# A minibinder on the C-terminal surface of ATG10

The binder covered a surface formed mostly by the C-terminal stretch of ATG10, a ubiquitin-like-conjugating enzyme from Hydra vulgaris. Hydrophobic side chains lay there among charged loops, with a histidine-bearing segment to one side.

Target sequence: MDGYISKEDFKRCCYDICTISMKFQDNFVLRTSKDGDCYMVRKSIKKVDLENEETVLTDFEESFECQSITSSKCCAITFEHHILYSESFNVPVLYFVAYCHDGSMLSLESIWNLVPRQHQHALLEKWSFISQQEHPELGCIYYHLHPCHTSTLMKNFVCNHSIKEKFKNYVLTWLSAVGPVACLDLELEYFK

Starting binder, 81 residues: SRSSEEIFDELVDALKSGPSDEDLRRAFKRLGRELDEDELVLIKIVVIHAAGKNPSRAAIFEEIIEMLEEMIEEKRREKRQ

Modelled complex:
Amino acid sequence: MDGYISKEDFKRCCYDICTISMKFQDNFVLRTSKDGDCYMVRKSIKKVDLENEETVLTDFEESFECQSITSSKCCAITFEHHILYSESFNVPVLYFVAYCHDGSMLSLESIWNLVPRQHQHALLEKWSFISQQEHPELGCIYYHLHPCHTSTLMKNFVCNHSIKEKFKNYVLTWLSAVGPVACLDLELEYFK
Amino acid sequence: SRSSEEIFDELVDALKSGPSDEDLRRAFKRLGRELDEDELVLIKIVVIHAAGKNPSRAAIFEEIIEMLEEMIEEKRREKRQ
């Protein structure tokens, strides 16, 4: 076990995840790449309490911003997580982006601030390998977790020897380990 | 007694059911000792996902993660002897 995965095994793992996802009515779906290969996409919504009127209040501490207090602002953040195969590294690679309801893209630091504080220290190293990159299929700017350490991470997991059948899936195990840095919190049903 | 797979599943079910902080603490302290190093690493990953889905309970999840990290280190020390 060398911490790598073949493209064929990556496709099989993604297909299996999408099959499980359908049973839970979760949103992992397959997409066809330009080369006829596949990648996997998950779209989800996270609701957060925002004080956007408080941000405006730095310049306008007038009474009209007080209406935000009575209507406690809640922002629905749409996350897109794209799981592609890196032929250069022979491992999966994570691309992601988040949008407010108004369509504006969240900064990486805003996304990081949505990760629970008690987990940030454990995820800090992974966060340091996130940068902006052009999505290989879509051509627009996404954040991505650089795959350079993925094989080492996965070599240390015992996914092929796990007593849990679902942790024998390389892509699921990898996504469970790295997803939280990008606010991908898997339903616990995936671990049963 | 129960198999480690059954213990793992019981801990996952405890995270889903949302028992009190004390019940979670007690369950992980008692049952986590029945898991081997690899199983402890996996259940720690599951707790991280549970915390992300329920950030209002962050303090108890952090406590459990620290407990699991200590158990993992204990298992590693035992192997070095």
């Amino acid at each position: 076990m060398d911490g790598y995965i073949s493209k064929e095994d990556f496709k099989r793992c993604c297909y299996d995840i999408c099959t499980i996802s359908m049973k839970f009515q979760d949103n992992f779906v397959l997409r066809t790449s330009k080369d006829g290969d596949c990648y996997m996409v998950r779209k989800s919504i996270k609701k957060v309490d925002l004080e956007n009127e408080e941000t405006v209040l730095t310049d306008f501490e007038e009474s009209f911003e007080c209406q935000s207090i009575t209507s406690s602002k809640c922002c629905a953040i749409t996350f897109e997580h794209h799981i592609l195969y890196s032929e250069s590294f022979n491992v999966p690679v994570l691309y992601f982006v988040a949008y407010c309801h108004d369509g504006s893209m969240l900064s990486l630091e805003s996304i990081w601030n949505l990760v629970p504080r008690q987990h940030q220290h454990a995820l800090l190293e992974k966060w340091s390998f996130i940068s902006q990159q052009e999505h290989p299929e879509l051509g627009c700017i996404y954040y991505h977790l650089h795959p350079c350490h993925t094989s080492t991470l996965m070599k240390n997991f015992v996914c092929n020897h796990s007593i849990k059948e679902k942790f024998k899936n390389y892509v699921l195990t990898w996504l469970s380990a790295v997803g939280p840095v990008a606010c991908l919190d898997l339903e616990l049903e995936y671990f049963k | 007694s129960r198999s480690s797979e059954e213990i793992f599943d019981e801990l996952v079910d405890a995270l889903k059911s949302g028992p009190s902080d004390e019940d979670l603490r007690r369950a992980f302290k008692r049952l986590g000792r029945e898991l081997d190093e690899d199983e402890l690493v996996l259940i720690k990953i599951v707790v991280i996902h549970a915390a992300g889905k329920n950030p209002s309970r962050a303090a108890i999840f952090e406590e459990i993660i620290e407990m699991l990290e200590e158990m993992i280190e204990e298992k590693r020390r035992e192997k070095r002897q």

All structures and binding outcomes here came from computation, not experiment. Each design was compared with its parent sequence, the best found up to that point. Mutations always refer to the binder, and residues numbered above 100 belong to the target.

## Helix 1 and target K164

The first design was F8L/D9G. F8 had rested against target K164 and F167, while D9 formed a salt bridge with K164. Predicted binding was worse than that of the parent sequence. L8 touched K166 instead, and G9 made no lasting contact. Losing the aromatic packing or the charge pair could explain this, and glycine also tends to destabilize helices.

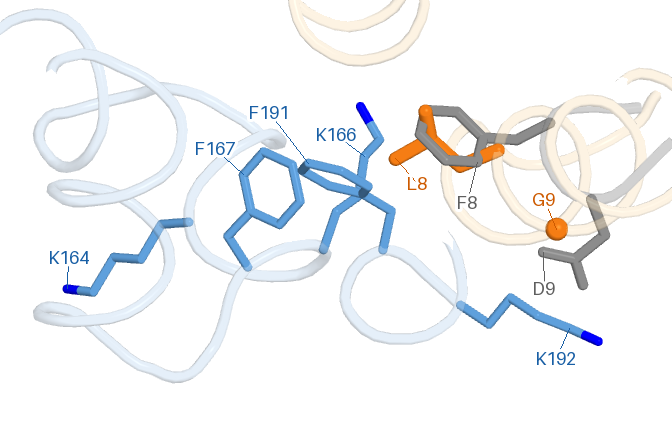
F8L/D9G near target K164, K166 and F167, with old side chains gray, new ones orange and target residues blue. These views use one predicted model apiece and draw its polar contacts as dashes; the description keeps to bonds found in a majority of the models.

In E5H/A50G, the original E5 had touched target I163 and paired with K164, and A50 had sat against L188. Bearing these mutations, the binder was predicted to bind less strongly. H5 shifted to K166, and G50 hardly reached L188. Giving up an acid beside lysines, a methyl against leucine, or both probably accounted for the decline.

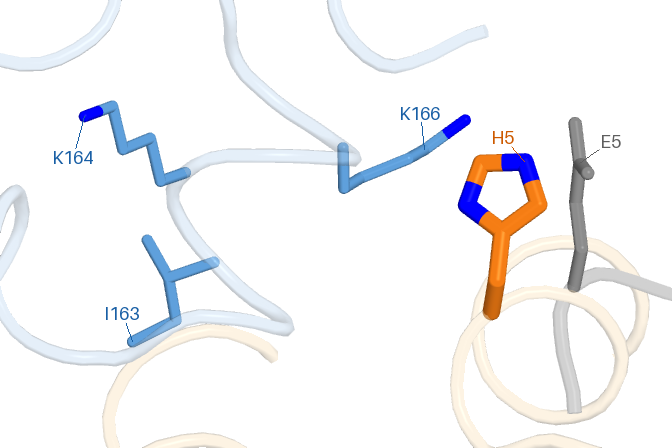
E5H with target I163, K164 and K166.

## Along helix 3

V41I/K53R changed a valine that grazed target F157 and a lysine that paired with E187 near the target's R42. The mutations made the binder stickier in the model, and this became the parent sequence. I41 still only grazed F157. R53 kept the salt bridge, packed against D185 and hydrogen-bonded to its backbone. Arginine's broad hydrogen-bonding group plausibly suited this acidic loop, although neither mutation was tested alone.

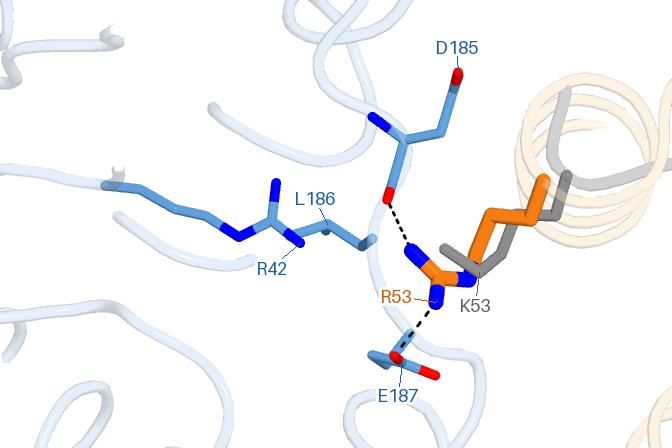
K53R with the target's R42, D185, L186 and E187.

E5D/I45F shortened the acid paired with target K164 and replaced an isoleucine touching L124, F157 and S176. Edited this way, the binder was expected to bind about as strongly, so the parent sequence stayed. D5 touched K164 without a salt bridge, and F45 traded L124 for A177. Both positions seemed tolerant, unless opposing effects cancelled.

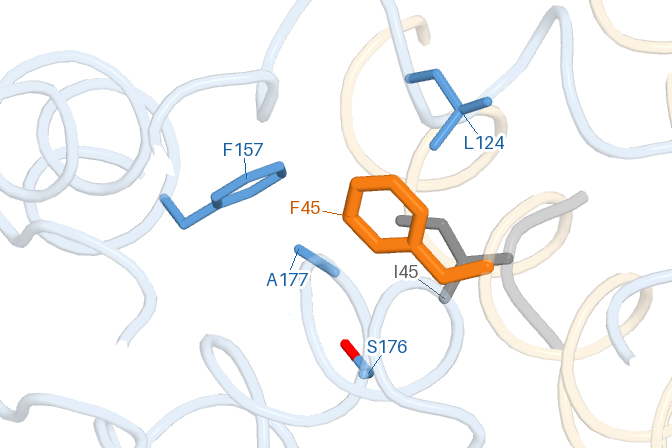
I45F with target L124, F157, S176 and A177.

E39L/I45N altered the same isoleucine along with E39, which lay against target I163. The computed verdict was neutral, and neither mutation was kept. L39 still touched I163. N45 met S176 and A177, while binder H49 gained a hydrogen bond to the L175 backbone. Polar interactions may have offset the lost hydrophobic packing.

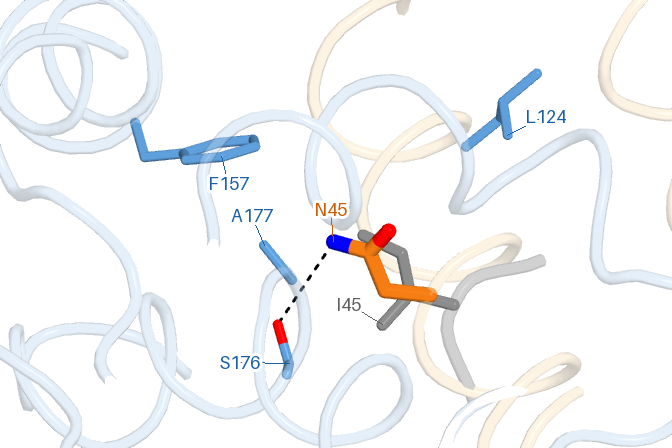
I45N with target L124, F157, S176 and A177.

## The charged edges

E5R/D13K reversed the charges of acids that had formed salt bridges with target K164 and K192, respectively. The complex was predicted to form far less readily. R5 sat near the positive K166, and K13 had no stable partner. Presenting positive charges to a lysine-rich surface probably replaced attraction with repulsion.

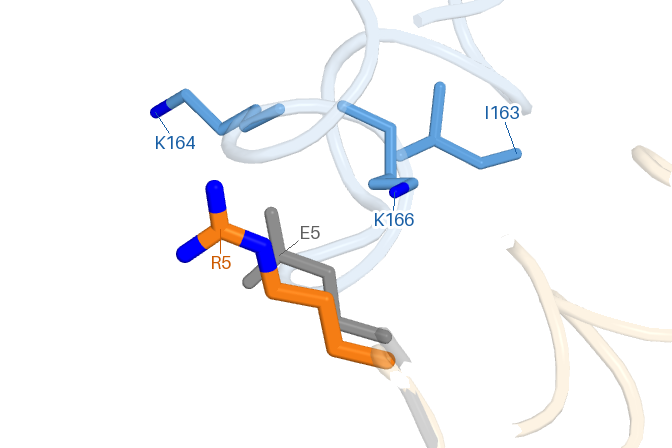
E5R with target I163, K164 and K166.

R53Y/E62H replaced the arginine at target D185 and E187, plus a helix 4 glutamate touching Q118. Modelled binding fell below that of the parent sequence. Y53 packed along D185, L186 and E187 and hydrogen-bonded to E187, while H62 added a hydrogen bond to H119. These contacts apparently did not repay the loss of arginine's charge.

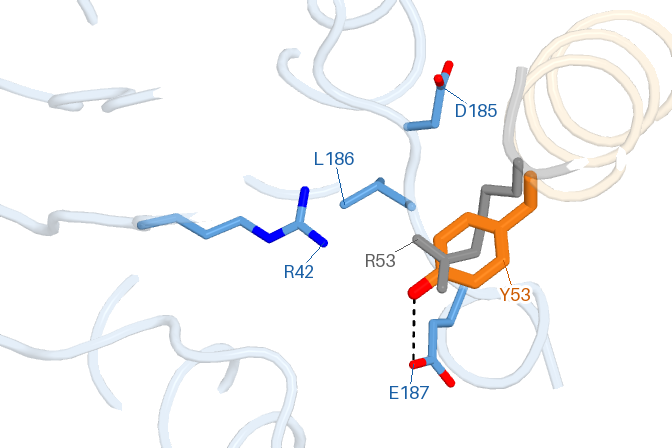
R53Y with the target's R42, D185, L186 and E187.

## Around target L188 and H119

In K16N/A50I, both original residues had touched target L188, and K16 also paired with E189. With these mutations, the binder was predicted to bind far less strongly. No reliable bound arrangement emerged, so the new contacts were unknown. A branched isoleucine may have crowded the space alanine occupied, but N16 could also have contributed.

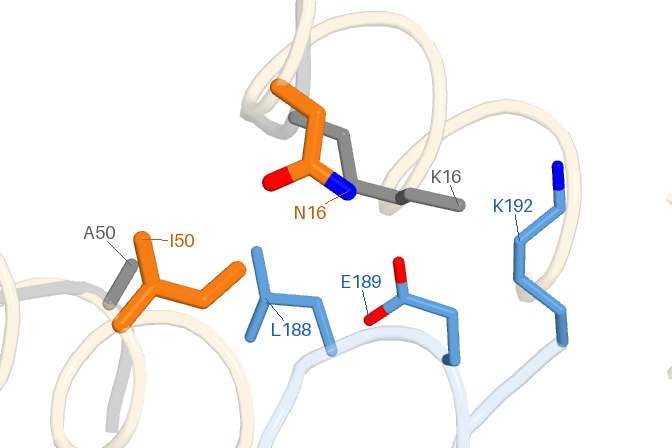
K16N/A50I laid onto the parent sequence's pose, with target L188, E189 and K192.

K16I/D38V changed that lysine again, together with an aspartate touching target V158. The pair left the binder about as sticky in the model and was not retained. I16 lay against L188 and K192, and V38 against N160. Hydrophobic packing and relief from repulsion by K192 may have balanced the missing E189 salt bridge.

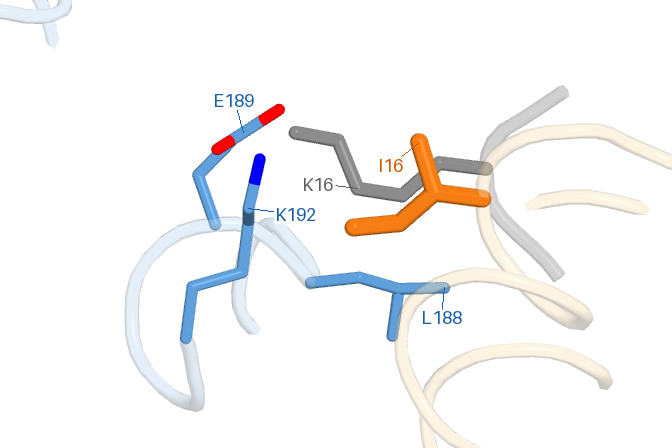
K16I with target L188, E189 and K192.

L15V/A51S replaced a leucine that skimmed target L188 and an alanine seated against H119. So edited, the binder was expected to bind less strongly. V15 now packed against L188, but S51 scarcely met H119, and binder I45 lost L124. Weaker packing along helix 3 was one possible cause; valine and serine also favor helices less than the residues they replaced.

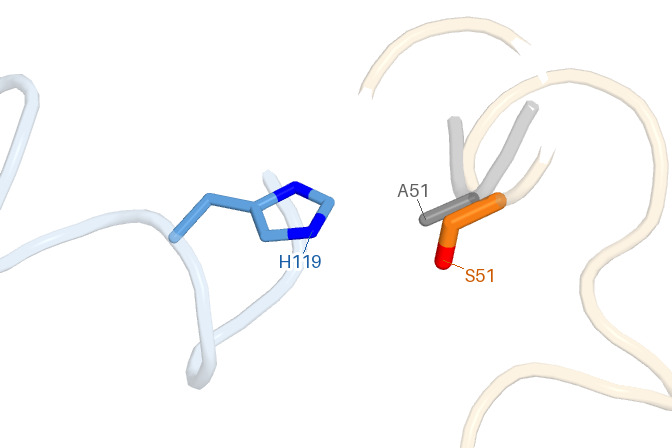
A51S with target H119.

## The hydrophobic center and the D185–E187 loop

K16R/L42Y changed the lysine paired with target E189 and a leucine nestled against F157 and F167. The prediction classed the pair as destabilizing for binding. R16 preserved the salt bridge, while Y42 touched I163 and F167 but lost F157. The larger, more polar tyrosine may have fitted this hydrophobic patch poorly.

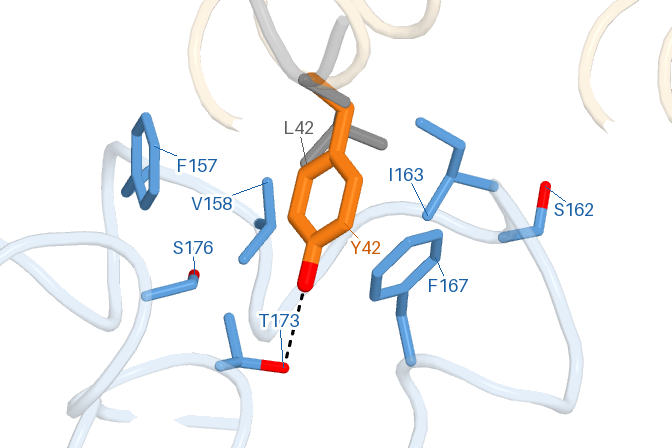
L42Y with target F157, I163, F167 and neighboring residues.

I48V/R53Y trimmed an isoleucine touching target A122 and P180 and replaced the arginine paired with E187. In the model, the complex formed far less readily. V48 reached only P180. Y53 kept a hydrogen bond to the D185 backbone but could not form a salt bridge. Reduced packing probably compounded the loss of charge.

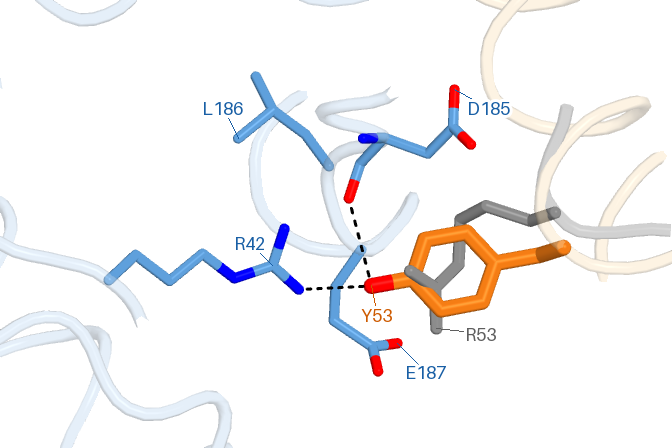
R53Y with the target's R42, D185, L186 and E187.

R53Y/E62S combined the same arginine replacement with shortening of the glutamate against target Q118. Predicted binding was worse than the parent sequence's. Y53 hydrogen-bonded to the backbones of D185 and E187, and S62 to that of Q118. All the designs containing Y53 had fared worse, suggesting that neutral hydrogen bonds were a poor substitute for the salt bridge.

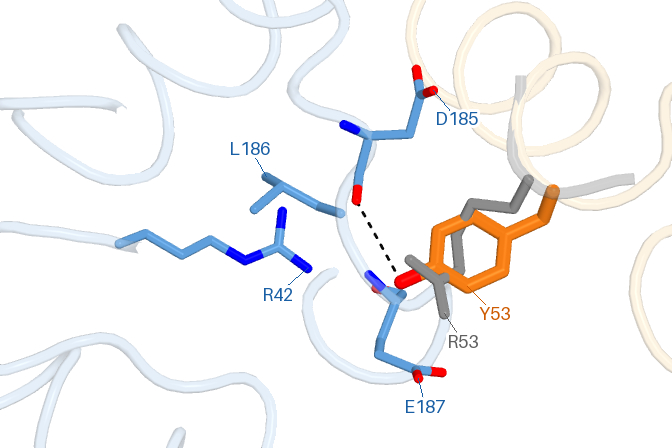
R53Y beside the target's R42 and D185–E187 loop.

## The surface around target S176

L42Y/H49N changed the leucine against target F157 and F167 and a histidine that touched S176, P180, D185, L186 and F191. H49 also hydrogen-bonded to the S176 and L186 backbones. Carrying both mutations, the binder was predicted to bind less strongly. N49 preserved those bonds but packed only against F191, suggesting that the histidine ring had filled useful space. Y42 retained both phenylalanine contacts this time, though its bulk could still have contributed.

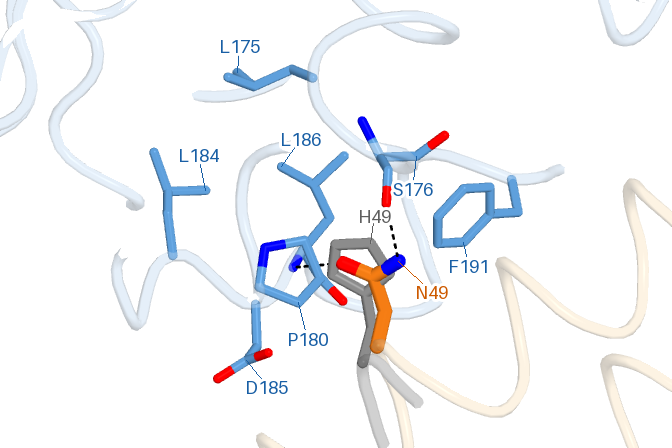
H49N with target S176, P180, D185, L186 and F191.

R2M/I45N replaced a loop arginine with no lasting target contact and the isoleucine against target L124, F157 and S176. The pair made the binder stickier in the model and was carried forward. M2 made no stable contact either. N45 again met S176 and A177, and binder H49 again gained the L175 backbone hydrogen bond. That bond may have helped, but I45N had been neutral alongside E39L, so the contacts did not fully explain the gain.

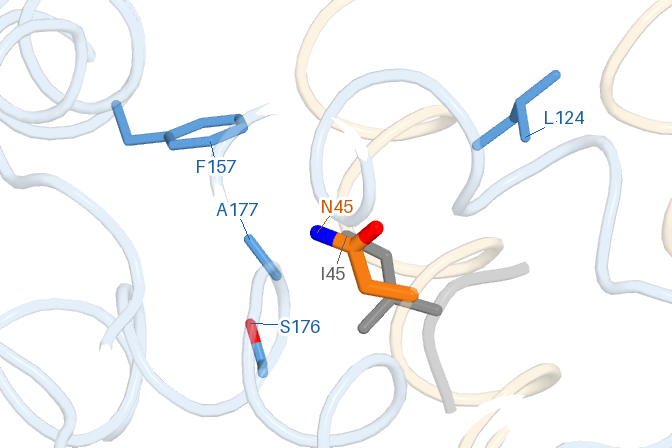
I45N beside target L124, F157, S176 and A177.

## What the target favored

The best design overall carried R2M/V41I/I45N/K53R. It was predicted to bind better than the starting binder, with a confidently modelled interface.

Final binder: SMSSEEIFDELVDALKSGPSDEDLRRAFKRLGRELDEDELILIKNVVIHAAGRNPSRAAIFEEIIEMLEEMIEEKRREKRQ

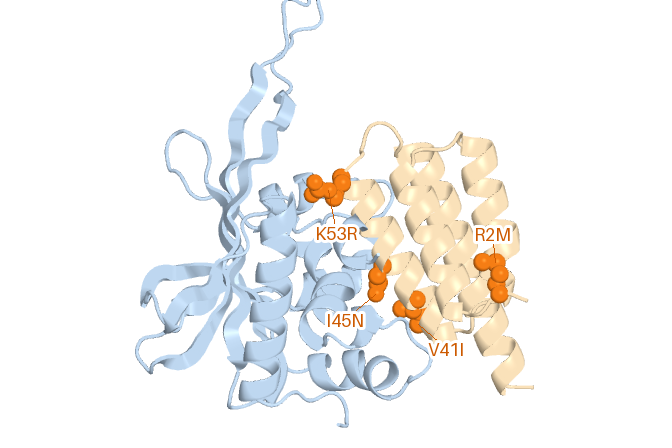
The final complex, with the target pale blue, the binder pale orange and side chains that differ from the start as orange spheres.

Because mutations came in pairs, individual preferences remained inferences. On helix 3, the predictions favored H49 for packing and backbone hydrogen bonds, and R53 for the target's acidic loop. They also favored hydrophobic L42 against target F157 and F167, I48 against P180, and the small A50 against L188. Position 45 accepted varied side chains, with asparagine in the best design.

On helix 1, the predictions favored aromatic F8 and acids at positions 5, 9 and 13, facing the target's lysines. They disfavored positive charges at 5 and 13 together, tyrosine at 42 or 53, and designs that shrank 48 or 49 or moved 50 away from alanine.